# Reading a nanobody interface through its substitutions

The target is a YozE SAM-like domain-containing protein from Sphingomonas.

Target sequence: MTDHDDDQQEPRPAFGQWLVTQKDRNDLVGQLAIGAVADRRFPRNGDPEAVRKHLSAMQAEGDMFAAVDDAESDWLSA

Starting nanobody, numbered sequentially rather than by an antibody scheme: QLQLQESGPGLVKPSETLSLTCTVSGGSVGNGYRLWGWIRQPPGKGLEWIGHIFDGTITTYEPSLENRVTISVDTSKNQFSLKLSSVTAADTAVYYCARMLKRDSFDHRGQGTLVTVSS

Folding the sequences together gives this model.
């Protein structure tokens, strides 16, 4: 009996790896993903906080941080 | 608040280079994961995408124009520019600079500047 608990661990890619697959979206998450694909310094093995730190170091605008929040929500639900 | 303003000559002779500059205030053209682009509207026609530049370095151009188009960024002046070489009367249009979401959409645009190609 391996699934009696409500808390299940599901494998998912690192947030940075997942985000680069989102570049075809028609929203700000898509714009963030286009940036992640193009940016050689983007933390592809990073979690959402690593991405936020990177965007902060780049002085990204507030709507990009909102895009990370939306992307994180989608990533956790995947 | 973000504002974009086109500047440059309104009259260009055939075969010469059209050169426009977009001055951006209330945002940065350098880093920030944003697309900065040029679109145009020829007389009696819809908007046509010319191209855009990502993060000051990565350019994408409309394939039919790519041999004649250069888009570049000057981060020290917070400006980006368009050069369109070998112009003909077909290049007469109102030119807009814009912050693009992708090639067929934008969230901010300048007021536009008419460029006439004429002898």
């Amino acid at each position: 009996m391996t699934d009696h608990d409500d808390d299940q661990q599901e494998p998912r890619p690192a947030f940075g790896q997942w985000l680069v697959t989102q570049k075809d979206r028609n929203d700000l998450v898509g714009q963030l993903a286009i940036g992640a694909v193009a940016d050689r310094r983007f933390p592809r093995n990073g979690d959402p906080e690593a991405v936020r730190k990177h965007l902060s170091a780049m002085q990204a605008e507030g709507d990009m941080f909102a895009a990370v929040d939306d992307a994180e929500s989608d990533w956790l639900s995947a | 608040q973000l504002q974009l303003q086109e500047s440059g000559p309104g009259l260009v002779k055939p075969s010469e280079t059209l050169s426009l500059t977009c001055t951006v205030s209330g945002g940065s053209v350098g880093n920030g994961y944003r697309l900065w682009g040029w679109i145009r509207q020829p007389p009696g026609k819809g908007l046509e995408w010319i191209g855009h530049i990502f993060d000051g370095t990565i350019t994408t151009y409309e394939p039919s124009l790519e041999n004649r188009v250069t888009i570049s960024v000057d981060t020290s002046k917070n400006q980006f520019s368009l050069k369109l070489s070998s112009v003909t009367a077909a290049d007469t249009a109102v030119y807009y600079c814009a912050r693009m979401l992708k090639r067929d959409s934008f969230d901010h645009r300048g007021q536009g500047t008419l460029v006439t190609v004429s002898s």

All structures and binding outcomes here are computed, not measured.

## CDR1, CDR2 and their neighbours

Problem: Binder Arg34 forms a salt bridge with target Asp63 and rests against Met64, while binder Phe54 covers target Ile34, Gly35 and Ala38. Is binding lost with Arg34Gln plus Phe54Leu?

Solution: Yes, predicted binding declines, and the starting design remains the parent. The mutant cannot be placed reliably on the target, and neither substitution can be blamed alone.

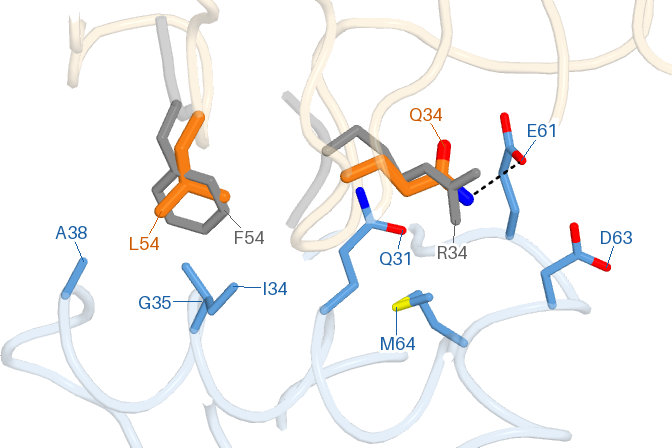
Arg34Gln and Phe54Leu near target Ile34, Ala38, Asp63 and Met64, with old side chains gray, new ones orange and target residues blue. These views use one predicted model apiece and draw its polar contacts as dashes; the text goes by what most predictions agree on, which may be fewer bonds.

Problem: Binder Gly32 only grazes target Met58, Ala60 and Met64. Should Gly32Val bind worse than the parent?

Solution: No, it is predicted to bind better and becomes the parent. Valine settles against target Met58 and Ala60, probably burying nonpolar surface that glycine leaves open. Binder Asn31 gains a hydrogen bond to target Glu61, although binder Arg99 loses its salt bridge there.

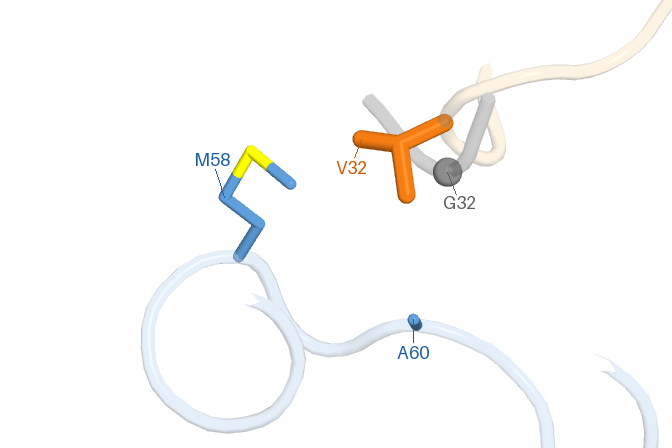
Gly32Val beside target Met58 and Ala60.

Problem: Binder Asp55 has no lasting contact with the target. Is it true that Asp55Leu leaves binding unaffected?

Solution: No, predicted binding rises, and the substitution is kept. Leucine lies against target Asp39, so removing a negative charge near that acid may help. Binder Ser28 and Asn31 also gain hydrogen bonds around target Glu61.

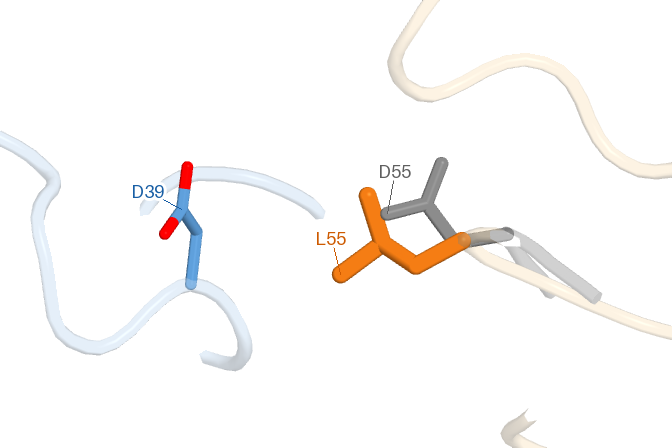
Asp55Leu beside target Asp39.

Problem: The ring of binder Phe54 sits on target Ile34, Gly35 and Ala38. Should we expect Phe54Leu alone to boost binding?

Solution: No, expect a steep decline, so the parent stays. Leucine only skims those residues, and binder Leu55 loses contact with target Asp39. A broad ring probably covers this stretch of helix better than a branched side chain does.

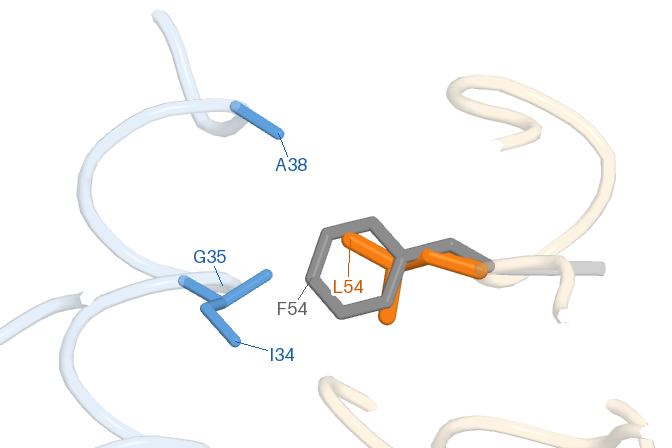
Phe54Leu with target Ile34, Gly35 and Ala38.

Problem: Binder Asn31 hydrogen-bonds to target Asp63 and to both the side chain and backbone of Glu61. The backbone of binder Leu101 bonds to target Gln31. Is binding lost with Asn31Ser plus Leu101Ile?

Solution: Yes, modelled binding declines, and neither is kept. Isoleucine retains the backbone bond and adds contact with target Asp27, but serine loses the bonds to target Asp63 and the Glu61 backbone. Its shorter reach may be the cost, though the two substitutions are not separated.

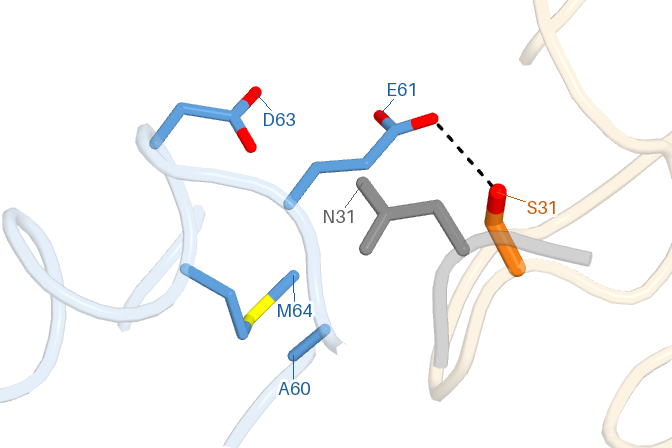
Asn31Ser near target Glu61 and Asp63.

Problem: Binder Arg34 touches target Leu28 and Met64, hydrogen-bonds to Gln31 and pairs with Asp63. Binder Ile58 brushes target Ala38. Should a mutant with Arg34Tyr and Ile58Asn bind worse than the parent?

Solution: No, it is predicted to bind better, and both carry forward. Tyrosine lies against target Ala60 and Met64 and bonds to the Glu61 backbone, while asparagine finds no steady partner. The nanobody shifts, trading other bonds to target Glu61 for bonds to Met58 and Gln59. A ring with a polar tip plausibly suits this mixed surface, but either substitution could contribute.

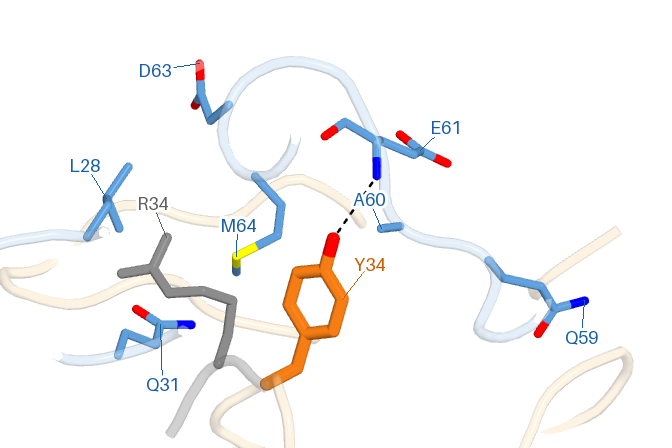
Arg34Tyr among target Ala60, Glu61, Asp63 and Met64.

## CDR3 and the flanking contacts

Problem: In this parent, binder Arg99 forms a salt bridge with target Glu61 and bonds to the Gln59 backbone. Is it true that Arg99Ile leaves binding unaffected?

Solution: No, predicted binding drops sharply, so arginine stays. Isoleucine hardly reaches target Glu61, and the binder's CDR1 loses bonds to target Met58 and Gln59. This acidic loop appears to favor a long, positive hydrogen-bond donor.

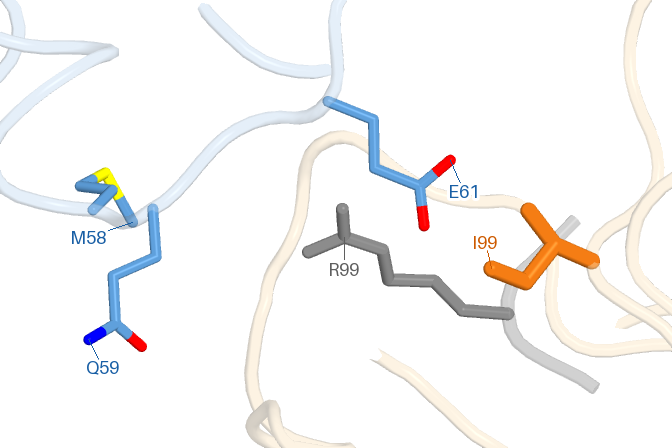
Arg99Ile near target Met58, Gln59 and Glu61.

Problem: Since the shift, binder Phe54 rests on target Gln31 and Ile34. Should we expect Phe54Leu to boost binding in this setting?

Solution: No, expect a decline, and phenylalanine stays. Leucine holds only target Ile34, which binder Thr57 stops touching, and binder Arg99 loses its salt bridge. The ring's wider coverage again seems useful.

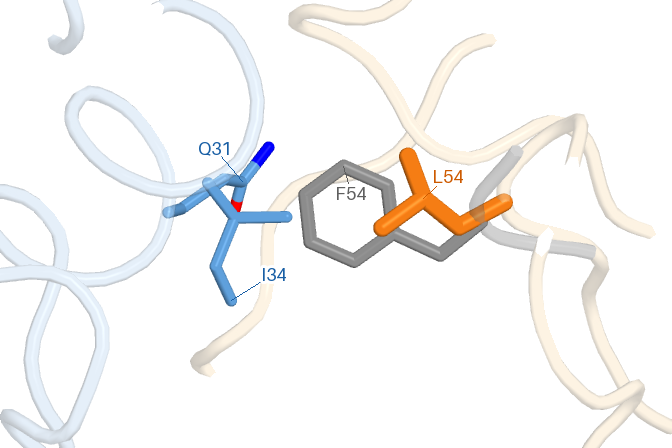
Phe54Leu with target Gln31 and Ile34.

Problem: Binder Gly26 bonds through its backbone to target Gln59. Binder Lys102 leans on target Gln31 and makes a backbone hydrogen bond to it. Is binding lost with Gly26Tyr plus Lys102Tyr?

Solution: No, predicted binding improves, making this the parent. Both backbone bonds persist, and binder Tyr102 spreads over target Asn26, Asp27 and Leu28, bonding to the Asn26 backbone. That added surface is a tempting explanation, but the paired change cannot show which tyrosine helps.

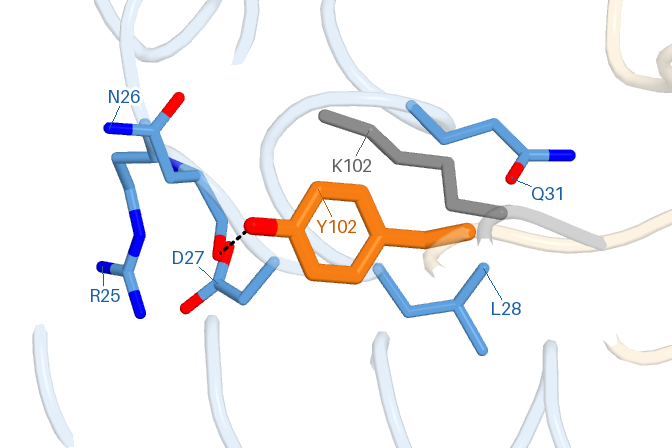
Lys102Tyr near target Asn26, Asp27, Leu28 and Gln31.

Problem: Binder Asp107 sits close to target Glu61, another negative charge. Should Asp107Gln bind worse than the parent?

Solution: Yes, it is predicted to bind far worse and is dropped. Glutamine makes no stable contact, and binder His108 no longer rests on target Glu61. Aspartate may help organize CDR3, but the contacts do not explain so large a loss after removing an apparent repulsion.

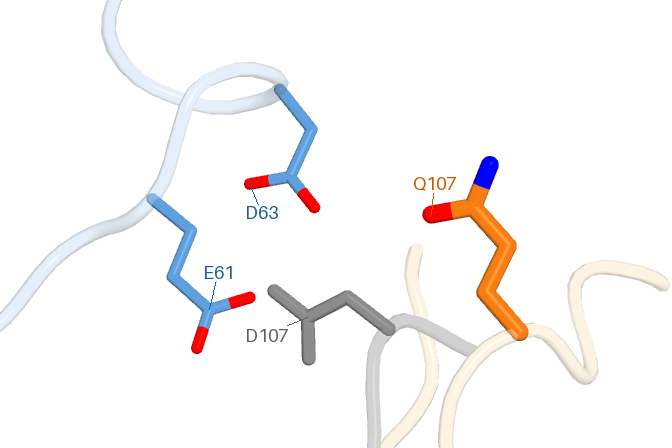
Asp107Gln near target Glu61 and Asp63.

## CDR1 and CDR3 around the target helices

Problem: Binder Tyr34 contacts target Ala60, Met64 and the Glu61 backbone, while binder Phe54 covers target Gln31 and Ile34. Would Tyr34Gln with Phe54Leu leave binding unaffected?

Solution: No, computed binding falls a long way, and both rings stay. Glutamine bonds to the target's Gln59 backbone but gives up tyrosine's packing, and leucine touches only target Gln31. Lost packing is the likely cause. Because Phe54Leu is unfavorable alone in earlier parents, glutamine's share is uncertain.

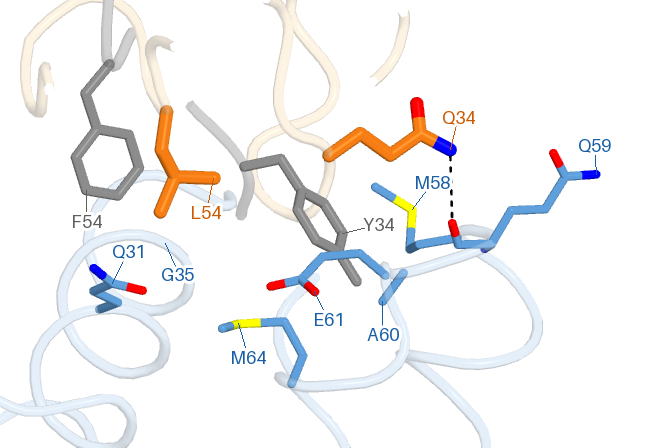
Tyr34Gln and Phe54Leu with target Gln31, Gln59, Ala60 and Met64.

Problem: Binder Asn31 now bonds to the backbone of target Met58, and binder Met100 just brushes target Gln31. Should we expect a boost from Asn31Ser plus Met100His?

Solution: No, expect a large decline, so the parent stands. Histidine gains a backbone bond to target Gln31, but serine has no steady contact and binder Tyr34 leaves target Ala60. Serine may again be too short, though histidine could also disturb its own loop.

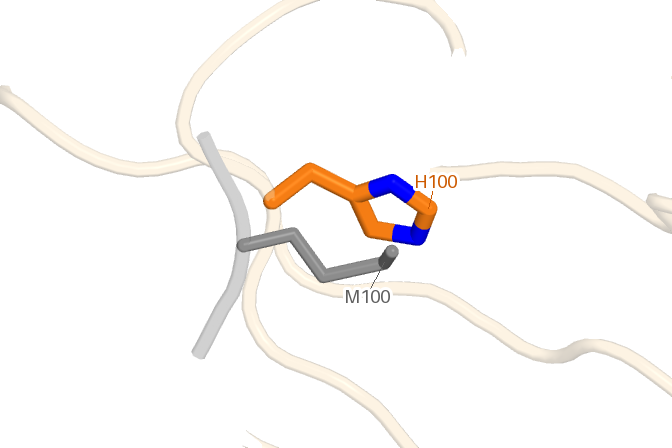
Met100His, with no target residue near enough to draw.

Problem: Binder Tyr102 lies across target Asn26, Asp27 and Leu28, with hydrogen bonds to the Asn26 backbone and, through its own backbone, to target Gln31. Is binding lost with Tyr102Thr?

Solution: Yes, predicted binding declines steeply, and the mutant is set aside. Threonine loses both bonds and only grazes target Leu28 and Gln31. It branches right next to the main chain, so it may disfavor the loop shape needed here.

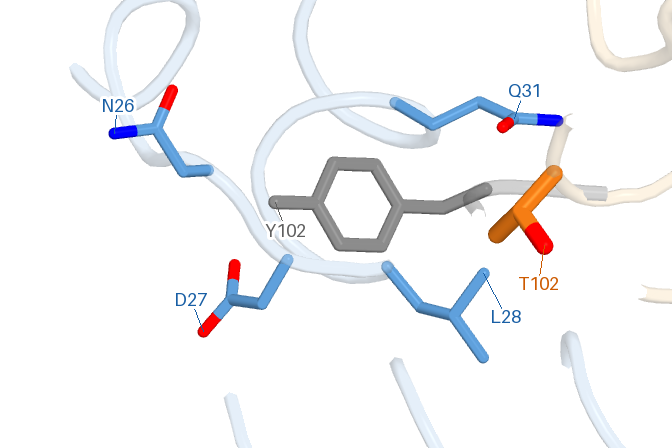
Tyr102Thr near target Asn26, Asp27, Leu28 and Gln31.

Problem: Binder Val32 now touches target Gly35, Ala38 and Asp39. Binder Tyr33 nestles among target Leu32, Gly35, Ala36, Asp39, Leu55 and Met58, bonding to Asp39 and, through its backbone, to Gln31. Should Val32Asn with Tyr33Phe bind worse than the parent?

Solution: Yes, far worse by prediction, and neither is kept. No dependable bound structure emerges. Making the valine site polar and removing tyrosine's hydroxyl could each be costly.

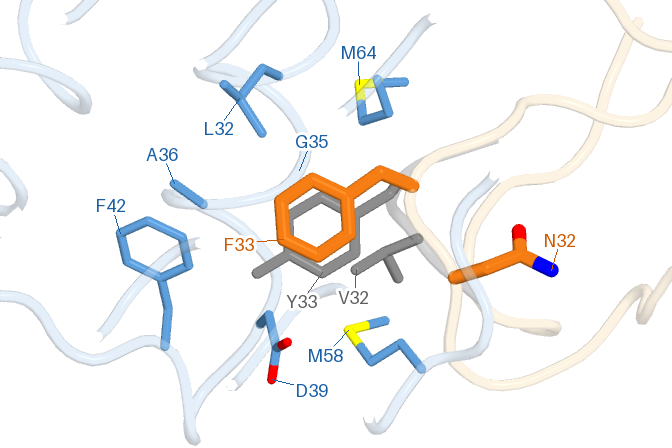
Val32Asn and Tyr33Phe with target Leu32, Gly35, Asp39 and Met58.

Problem: Binder Tyr102 still covers target Asn26, Asp27 and Leu28 and holds target Gln31 through its backbone. Is it true that Tyr102Gly leaves binding unaffected?

Solution: Yes, predicted binding is essentially unchanged, and the parent keeps tyrosine. Glycine loses the ring's contacts but retains the backbone bond to target Gln31. Lysine, tyrosine and glycine all make that bond while threonine does not, suggesting that backbone geometry matters more here than side-chain size.

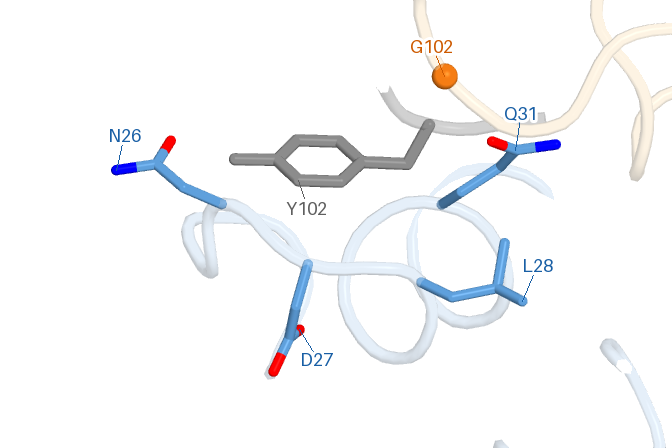
Tyr102Gly near target Asn26, Asp27, Leu28 and Gln31.

Problem: Binder Tyr33 reaches from target Leu32 and Ala36 across to Leu55 and Met58, and hydrogen-bonds to Asp39. Should we expect Tyr33Thr to boost binding?

Solution: No, expect a severe decline, so tyrosine stays. The mutant's placement is too uncertain to assign contacts. Threonine is probably too small to fill this largely nonpolar space between the helices.

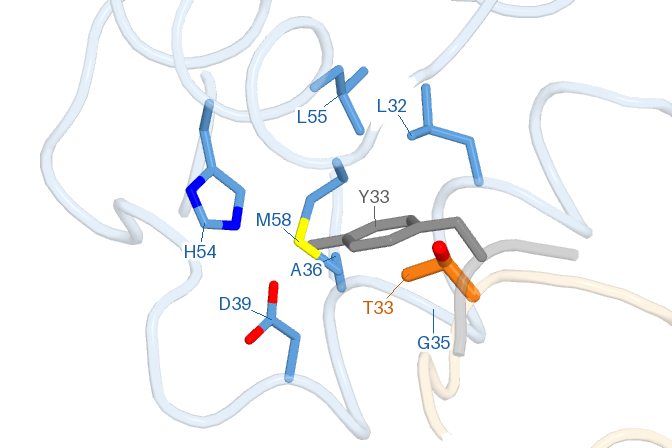
Tyr33Thr laid onto the parent's pose, with target Leu32, Asp39, Leu55 and Met58.

Problem: Binder Tyr34 rests on target Ala60 and Met64 and bonds to the Glu61 backbone, while binder Met100 skims target Gln31. Is binding lost with Tyr34Leu plus Met100Gly?

Solution: Yes, modelled binding falls sharply, and the parent is retained. Neither new residue holds a contact, and binder Tyr33 and Leu35 lose their hold on target Gln31. Leucine lacks tyrosine's reach and hydroxyl, and glycine may loosen CDR3, so either could be responsible.

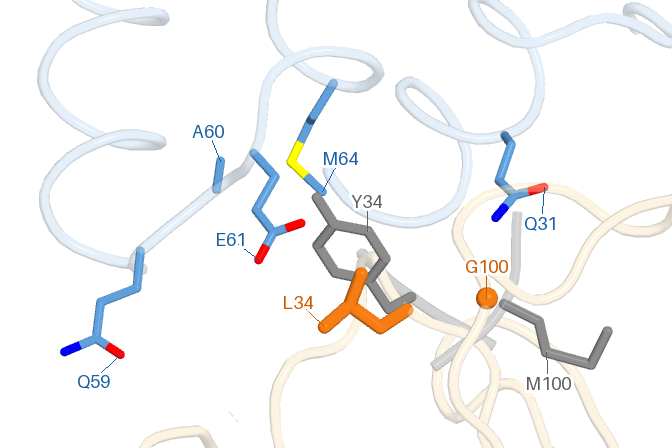
Tyr34Leu and Met100Gly with target Gln31, Ala60, Glu61 and Met64.

## The whole interface

The best design carries Gly26Tyr, Gly32Val, Arg34Tyr, Asp55Leu, Ile58Asn and Lys102Tyr. It is predicted to bind far better than the start, with a confidently modelled interface.

Final sequence: QLQLQESGPGLVKPSETLSLTCTVSYGSVGNVYYLWGWIRQPPGKGLEWIGHIFLGTNTTYEPSLENRVTISVDTSKNQFSLKLSSVTAADTAVYYCARMLYRDSFDHRGQGTLVTVSS

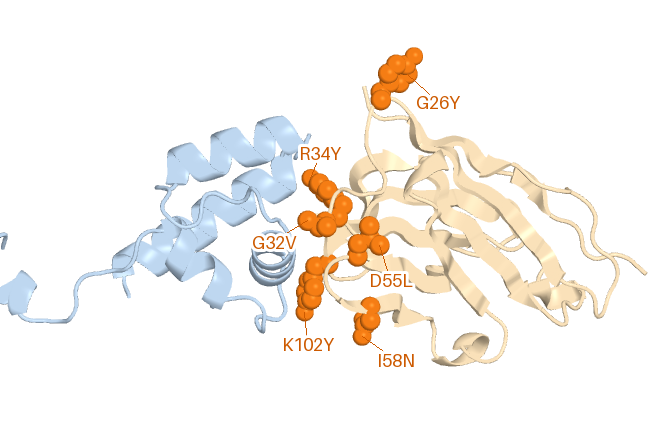
The final complex, with the target pale blue, the binder pale orange and side chains that differ from the start as orange spheres.

The predictions favor an interface centred on the binder's CDR1: a compact nonpolar valine at 32, a tyrosine at 33 that fits between the target helices and reaches Asp39, and a tyrosine at 34 against target Ala60 and Met64. Support for binder Tyr34, and for Asn31 as a hydrogen-bond partner, comes only from paired substitutions.

In CDR2, they favor an aromatic ring at 54 and leucine over aspartate at 55, although that leucine has no steady contact in the final pose. In CDR3, they favor positive Arg99 facing target Glu61, Asp107 despite its charge, and a residue at 102 that preserves the backbone bond to target Gln31.

They argue against replacing the binder's rings at 33, 34 and 54 with smaller side chains, putting isoleucine at 99 or threonine at 102, and removing a like charge simply because it looks unfavorable.